# Interface mutations in a nanobody designed against a Rothia YlxR family protein

The target was a YlxR family protein from Rothia, modelled with this sequence: MRTCVGCRATEPAQVLTRVALQTVEGSTPAAVFDEQRTLGGRGAWIHPGKDCLDKALKKGAFNRAFRTRVTTDQLVIKT

The starting nanobody, numbered sequentially along its chain, was: QLQLVETGGGLVKPGGSLRLSCVVSGFTSSSSYMAWVRQAPGKELEWVSSIFIDVGKTRYEDSVKGRFTISTDNAKNTLYLQMSSLKPEDTAVYYCARNDFSDDDHDGRKRHWGQGTQVTVSS

Structure prediction before any mutation:
């Protein structure tokens, strides 16, 4: 069970999408989607879709989940 | 107020097929996440499948992948679960569930449930 950082509902991990940090030398770490669950480190978990992503972005949920400032410009929902 | 009603359960032999329906009434304007969850006799609730309608993504529990298909019909406000290649271990009460993302009480813990429909897979 994991908690969505957008809406805070608890779900089986297979329902949620993992978000991980990608470290960039000399830059703020970037939050990226980790659909294959292959990236290491701390994960954040979120429902697919714009509703939960928008909630998480508005309230700074990824900075809180990763305990540091992160960029979120790579968290893009393709339609 | 939001209501969910499941139909389509019944008795079927192993290898058979069923289609479950969940009719949604009192629908809010927000896009939603919907799911099928089942409970076998004496067991805990088990998530089966989810659909994220706004992005067209579907998710399945491992034991049902390739056998079950979740879908929606927006014209009828109906969620479906097409089940094929049914096994005795699929025997359960199947519940439709929906998360309400439009609620300003935004801790995301409101989930709406139907009353369930019985599926029995037996020889």
């Amino acid at each position: 069970m994991r908690t969505c950082v957008g809406c805070r509902a608890t779900e089986p991990a297979q329902v949620l999408t993992r978000v991980a940090l990608q470290t960039v030398e000399g830059s703020t770490p970037a939050a990226v989607f980790d659909e294959q669950r292959t990236l290491g480190g701390r994960g954040a978990w979120i429902h697919p879709g714009k509703d939960c992503l928008d909630k998480a972005l508005k309230k700074g949920a990824f900075n809180r989940a990763f305990r540091t400032r992160v960029t979120t410009d790579q968290l893009v929902i393709k339609t | 107020q939001l209501q969910l009603v499941e139909t389509g359960g019944g008795l079927v032999k192993p290898g058979g097929s069923l289609r479950l329906s969940c009719v949604v009434s009192g629908f809010t304007s927000s896009s939603s996440y919907m799911a099928w969850v089942r409970q076998a006799p004496g067991k805990e609730l088990e998530w089966v499948s989810s659909i994220f309608i706004d992005v067209g993504k579907t998710r399945y529990e491992d034991s049902v992948k390739g056998r079950f298909t979740i879908s929606t019909d927006n014209a009828k406000n109906t969620l479906y679960l097409q089940m094929s290649s049914l096994k005795p271990e699929d025997t359960a009460v199947y519940y439709c569930a929906r998360n309400d993302f439009s609620d300003d009480d935004h801790d995301g813990r409101k989930r709406h449930w139907g009353q369930g429909t019985q599926v029995t897979v037996s020889s």

All structures and effects came from computational modelling and scoring of the interface, and none was measured experimentally.

1. The mutant carrying Phe52Asn and Gly108Arg scored far below the starting design, which remained the parent, the best design so far. Binder Phe52, in CDR2, had rested against target Val15, His47 and Pro48, while Gly108, in CDR3, shared a backbone hydrogen bond with target Cys7. Asparagine offers less nonpolar surface and arginine may have crowded the loop, but no reliable complex was predicted to show either effect.

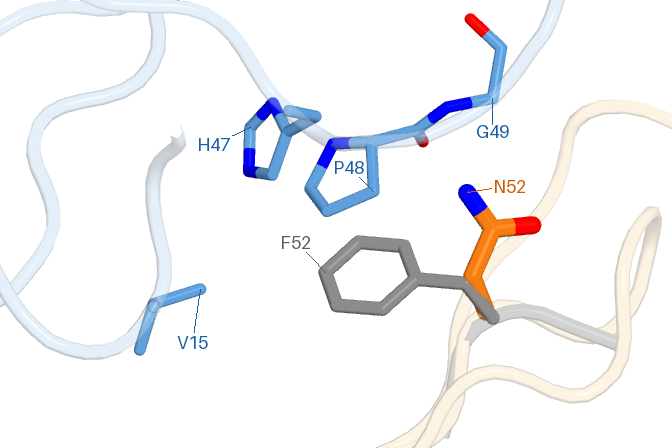
Phe52Asn overlaid on the parent's pose near target Val15, His47 and Pro48, with the old side chain gray, the new one orange and target residues blue. The close-ups each come from a single predicted structure, whose polar contacts are dashed; the description keeps to bonds found in a majority of the models.

2. Tyr33Thr with Phe52Val gave a far lower predicted affinity. In the parent, Tyr33 of CDR1 hydrogen-bonded to target Glu11 and lay against Val15 and His47, which binder Phe52 also touched. The mutant could not be placed with confidence; its short, branched side chains probably could not cover the surface that the rings had shared.

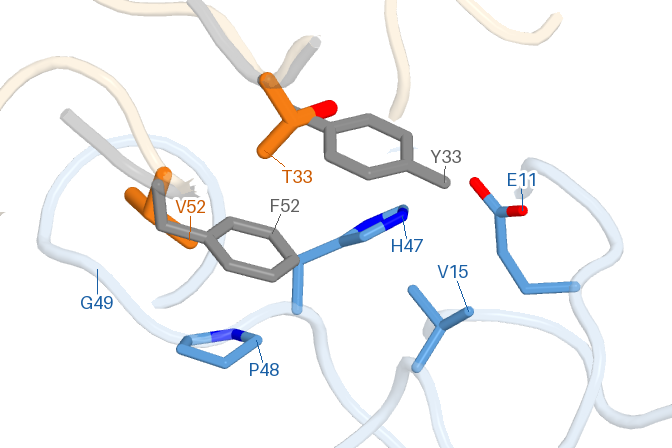
Tyr33Thr and Phe52Val overlaid on the parent's pose, with target Glu11, Val15, His47 and Pro48.

3. Combining Arg59Phe and Arg111Asn put the mutant far below the parent. Arg59, in CDR2, had hydrogen-bonded to target Thr17 and the backbone of Gln14, Val15 and Leu16, and formed a salt bridge with Glu35. Arg111, in CDR3, had paired with target Glu11. Neither replacement could supply a positive charge, and the binding mode became uncertain.

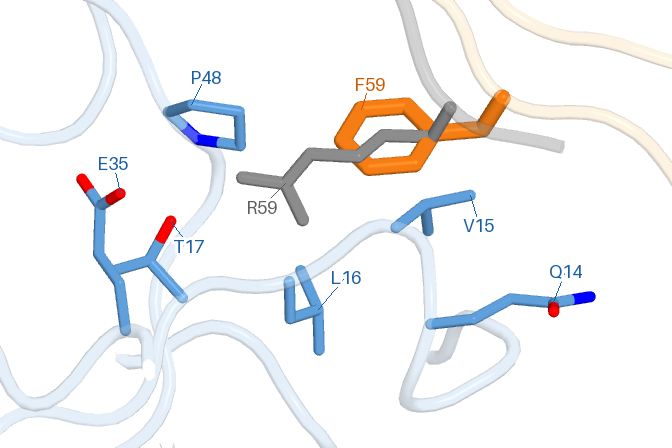
Arg59Phe beside target Gln14 to Thr17 and Glu35.

4. Predicted affinity was much lower with Arg59Tyr and Asp107Gly, and no dependable pose emerged. Asp107, in CDR3, had only grazed target Cys7 and Arg8, so loss of the binder's Arg59 network seemed the likelier cause, although glycine could also have loosened the loop.

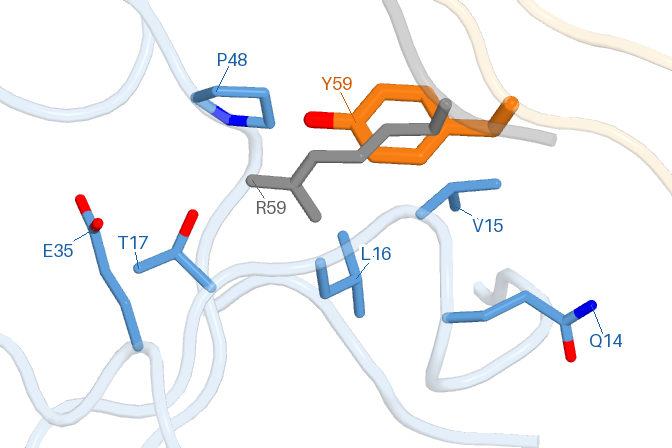
Arg59Tyr beside target Gln14 to Thr17 and Glu35.

5. Ser at 33, Pro at 52 and Ser at 109 (Tyr33Ser, Phe52Pro and Arg109Ser) together scored far below the parent. Arg109, in CDR3, had made only marginal contact with target Cys7 and Arg8. Removing the rings from target Val15 and His47 probably mattered more, though the modelled complex was too uncertain to confirm this.

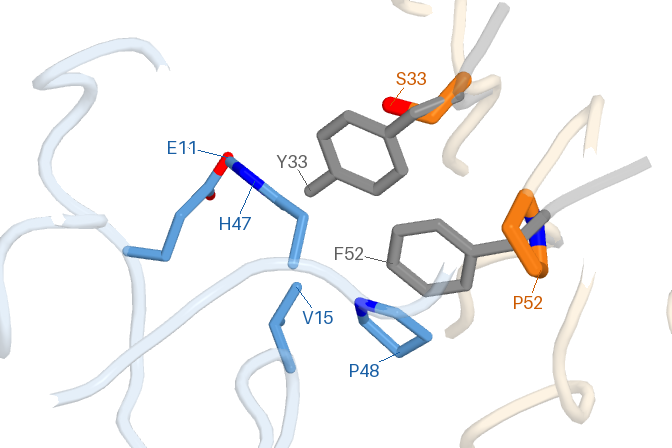
Tyr33Ser and Phe52Pro overlaid on the parent's pose, with target Glu11, Val15, His47 and Pro48.

6. With Ser31Arg, His106Phe and Arg109His, predicted affinity was higher, and this mutant became the parent. Each position had previously only brushed the target. Arg31, in CDR1, now formed a salt bridge with target Asp51, and Phe106, in CDR3, hydrogen-bonded through its backbone to target Lys55. Binder His109 settled against target Ala9 and hydrogen-bonded to Glu11 on the same strand, while binder Tyr33 gained a hydrogen bond to target His47. The gain could not be assigned to any one mutation.

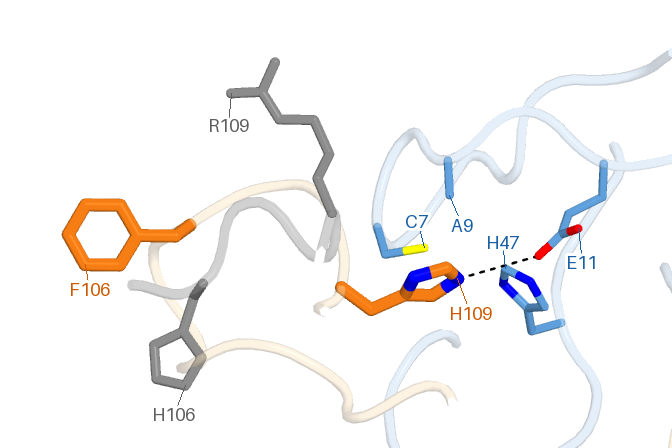
Arg109His and His106Phe near target Cys7, Ala9 and Glu11, with the old binder overlaid on the new pose.

7. The reversion Arg31Ser, together with Asn99Leu, scored far above the parent, and both were carried forward. Ser31 replaced the salt bridge to target Asp51 with a hydrogen bond. In CDR3, Asn99 had lacked a stable contact, whereas Leu99 met target Ala9, whose methyl group suits a nonpolar partner. Binder Tyr33 gave up its hydrogen bonds to target Glu11 and His47, coming to lie against Gly49 and Cys52 and bonding to the Cys52 backbone. Leucine may have encouraged this rearrangement, but it was not tested alone.

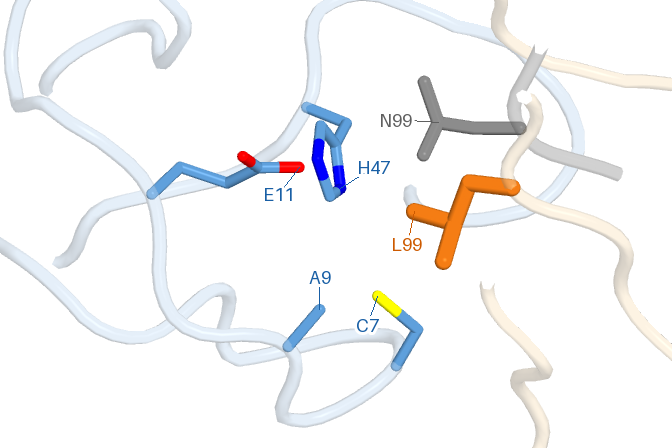
Asn99Leu with target Cys7, Ala9, Glu11 and His47.

8. Lys57Tyr and Arg59Tyr left predicted affinity far lower than that of the new parent. Both original CDR2 residues had formed salt bridges with target Glu35. No trustworthy pose was obtained, plausibly because neutral tyrosines could neither balance that charge nor reproduce the arginine's hydrogen bonding to the target backbone.

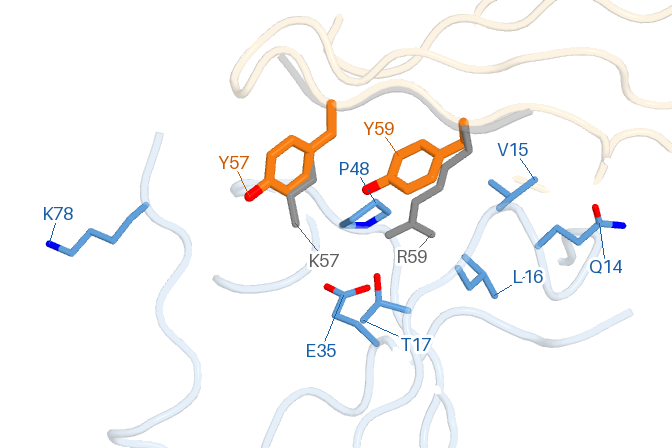
Lys57Tyr and Arg59Tyr overlaid on the parent's pose, with target Gln14 to Thr17, Glu35 and Pro48.

9. The mutant bearing Ser31Thr, His109Tyr and Arg111Tyr scored far below the parent. Thr31 lost the hydrogen bond to target Asp51. Tyr109 lay against target Arg8 and Ala9 but lacked the bond that histidine had by then made to the Cys7 backbone. Tyr111 reduced the salt bridge with target Glu11 to a hydrogen bond, and binder Tyr33 lost its hold on target Gly49 and Cys52. The added aromatic surface apparently did not compensate.

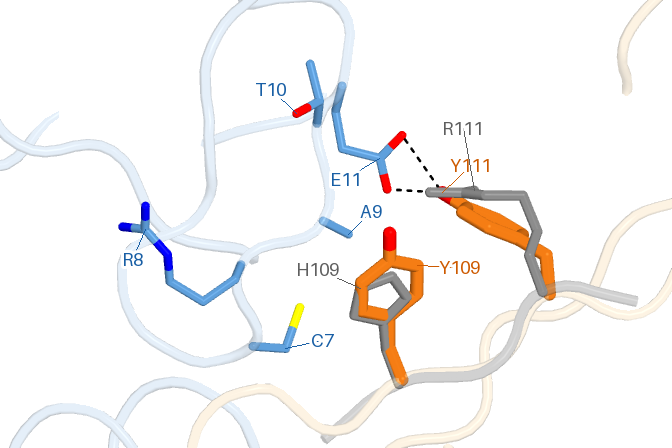
His109Tyr and Arg111Tyr along target Cys7 to Glu11.

10. Phe52Glu plus Asp54Asn produced a much lower predicted affinity. Asp54, in CDR2, had hydrogen-bonded to the backbone of target Lys50 while lying near the like-charged Asp51. Asparagine should have eased that repulsion, but any benefit was probably outweighed by placing glutamate against nonpolar target Val15 and Pro48. The mutant's own contacts could not be established.

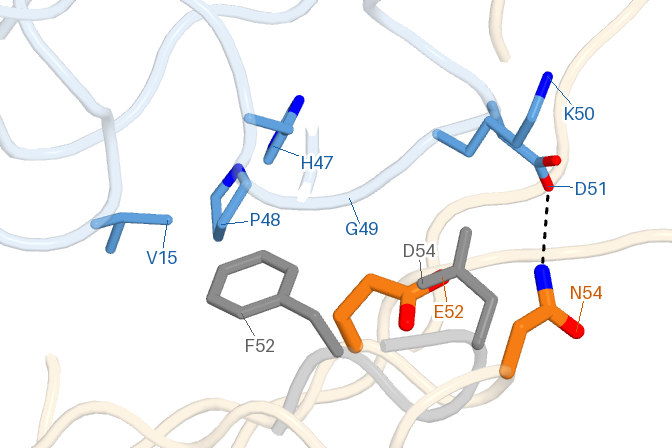
Phe52Glu and Asp54Asn with target Val15 and His47 to Asp51.

11. Pairing Phe52Ile with Arg59Val gave a mutant that scored far below the parent. Ile52 still reached target Pro48 but no longer Val15 or His47, suggesting that hydrophobicity alone could not replace the ring. Val59 touched target Gln14 and Val15 without the arginine's hydrogen bonds or salt bridge. Binder Tyr33 again parted from target Gly49 and Cys52.

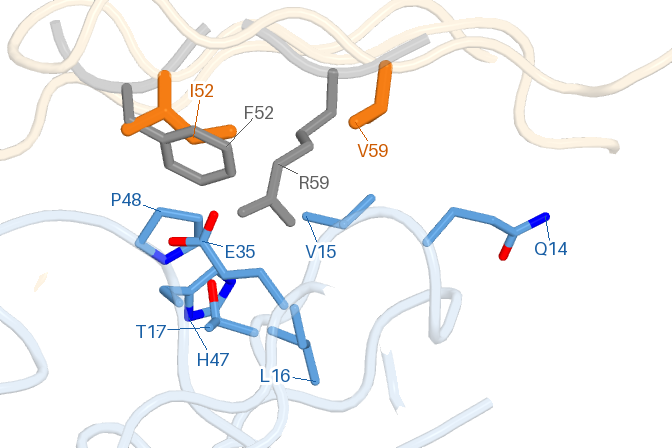
Phe52Ile and Arg59Val with target Gln14 to Thr17, Glu35, His47 and Pro48.

12. Val55Ala and Phe106Ile yielded a higher predicted affinity, and both passed into the parent. Phe106 had by then no persistent contact, whereas Ile106 nestled against Lys55, Lys58 and Lys59 on a target helix, presumably along their aliphatic stems. In CDR2, Val55 had leaned on target Gly49, Ile77 and Thr79, which Ala55 only skimmed, while neighbouring binder Asp54 gained packing against target Lys50. Either mutation, or both, could have supplied the benefit.

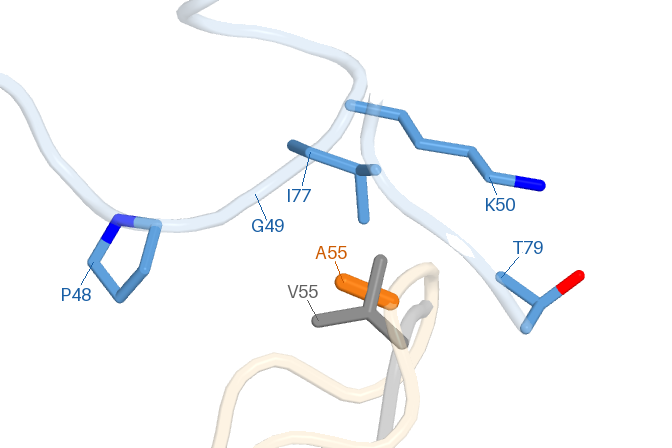
Val55Ala near target Pro48 to Lys50, Ile77 and Thr79.

13. Ser31Asp, Tyr33Asn and Asp54Pro together scored far below this parent, with no reliably placed complex. Binder Ser31, Tyr33 and Asp54 had all hydrogen-bonded to the target segment from Lys50 to Cys52. Aspartate at position 31 probably repelled target Asp51, asparagine lacked the tyrosine's reach, and proline may have distorted CDR2.

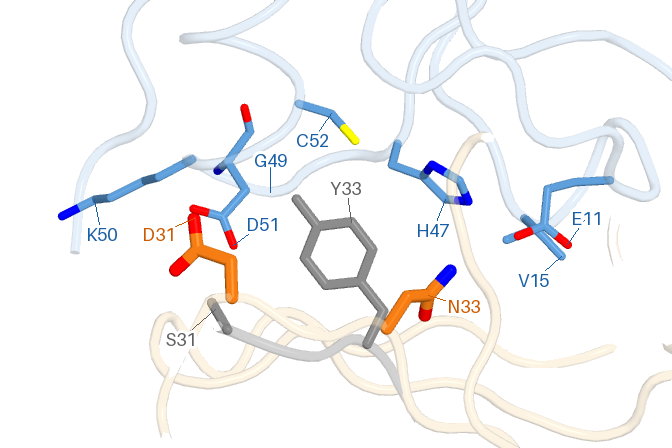
Ser31Asp and Tyr33Asn overlaid on the parent's pose, with target His47 and Gly49 to Cys52.

14. For Phe52Tyr, Ile106Tyr and Asp107Ser, predicted affinity was far lower. Tyr52 kept target His47 and Pro48 but exchanged Val15 for Gly49, perhaps to accommodate its hydroxyl. Tyr106 made no lasting contact with the target. Ser107 lost the packing on target Arg8 and the salt bridge to Lys59 that Asp107 made in the parent, and binder Tyr33 shifted from target Gly49 and Cys52 to Val15.

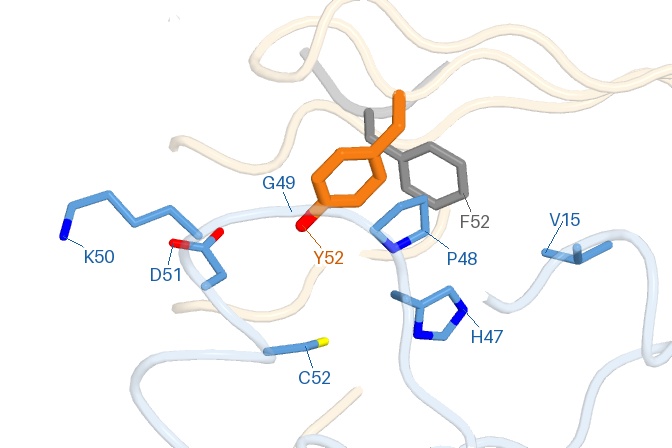
Phe52Tyr with target Val15 and His47 to Cys52.

15. A mutant with Phe52Asp, Ile106Gln and Arg111Asn scored far below the parent. It introduced a charge where Phe52 had met target Val15 and Pro48, made position 106 polar, and removed the arginine that had engaged target Glu11 and the Thr10 backbone. Without a credible pose, the contribution of each change remained unclear.

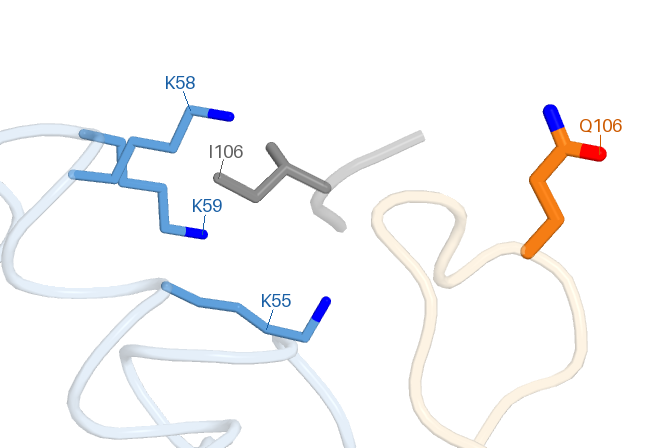
Ile106Gln overlaid on the parent's pose, with target Lys55, Lys58 and Lys59.

16. Asp54Thr and Ile106Trp resulted in a far lower predicted affinity. Asp54 had lain against target Gly49 and Lys50 and bonded to the backbone of Lys50 and Asp51, whereas Thr54 scarcely reached Asp51. Trp106 retained only Lys59 among the target lysines, though its own backbone added a hydrogen bond to it. Binder Tyr33 returned from target Gly49 and Cys52 to Glu11 and Val15.

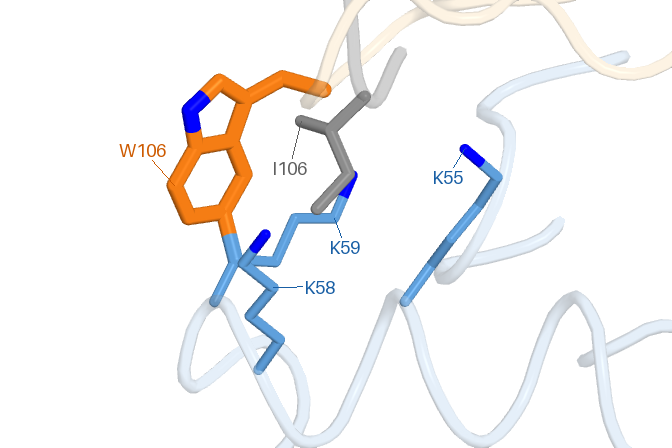
Ile106Trp with target Lys55, Lys58 and Lys59.

The best design overall was mutant 12, which differed from the start by Val55Ala, Asn99Leu, His106Ile and Arg109His. Its predicted affinity was far higher than that of the start, and its interface was modelled with confidence.

Its sequence was: QLQLVETGGGLVKPGGSLRLSCVVSGFTSSSSYMAWVRQAPGKELEWVSSIFIDAGKTRYEDSVKGRFTISTDNAKNTLYLQMSSLKPEDTAVYYCARLDFSDDDIDGHKRHWGQGTQVTVSS

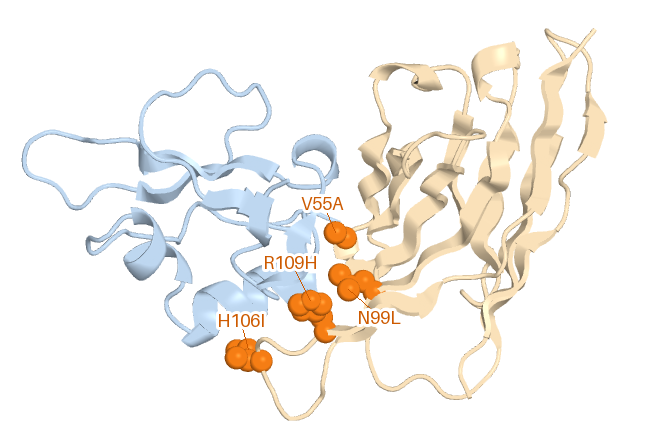
The final complex, with the target pale blue, the binder pale orange and side chains that differ from the start as orange spheres.

Because mutations were always made in combination, preferences at single positions remained inferences. The predictions favored an aromatic core, with binder Phe52 on target Val15, His47 and Pro48, and binder Tyr33 on target His47, Gly49 and Cys52. The tyrosine's contacts with Gly49 and Cys52 appeared with the largest gain and were absent from every later, lower-scoring mutant that could be placed. The binder's framework Trp47 and CDR3 Phe101 added further aromatic packing but were never varied.

Around this core, the predictions favored arginine at binder position 59, for target Glu35, Thr17 and the adjoining backbone, and at position 111, for target Glu11. Aliphatic side chains suited position 99, against target Ala9, and position 106, against the target's helical lysines. Compact polar residues completed the interface: Ser31 for target Asp51, Asp54 for the backbone at the start of that helix, Asp107 for target Lys59, and His109 for target Cys7 and Ala9. The changes to avoid, on these predictions, were shrinking Tyr33, replacing Phe52 even with tyrosine, removing either arginine, giving up Asp54 despite its like-charged neighbour, and exchanging Ile106 for a bulky ring or a polar side chain.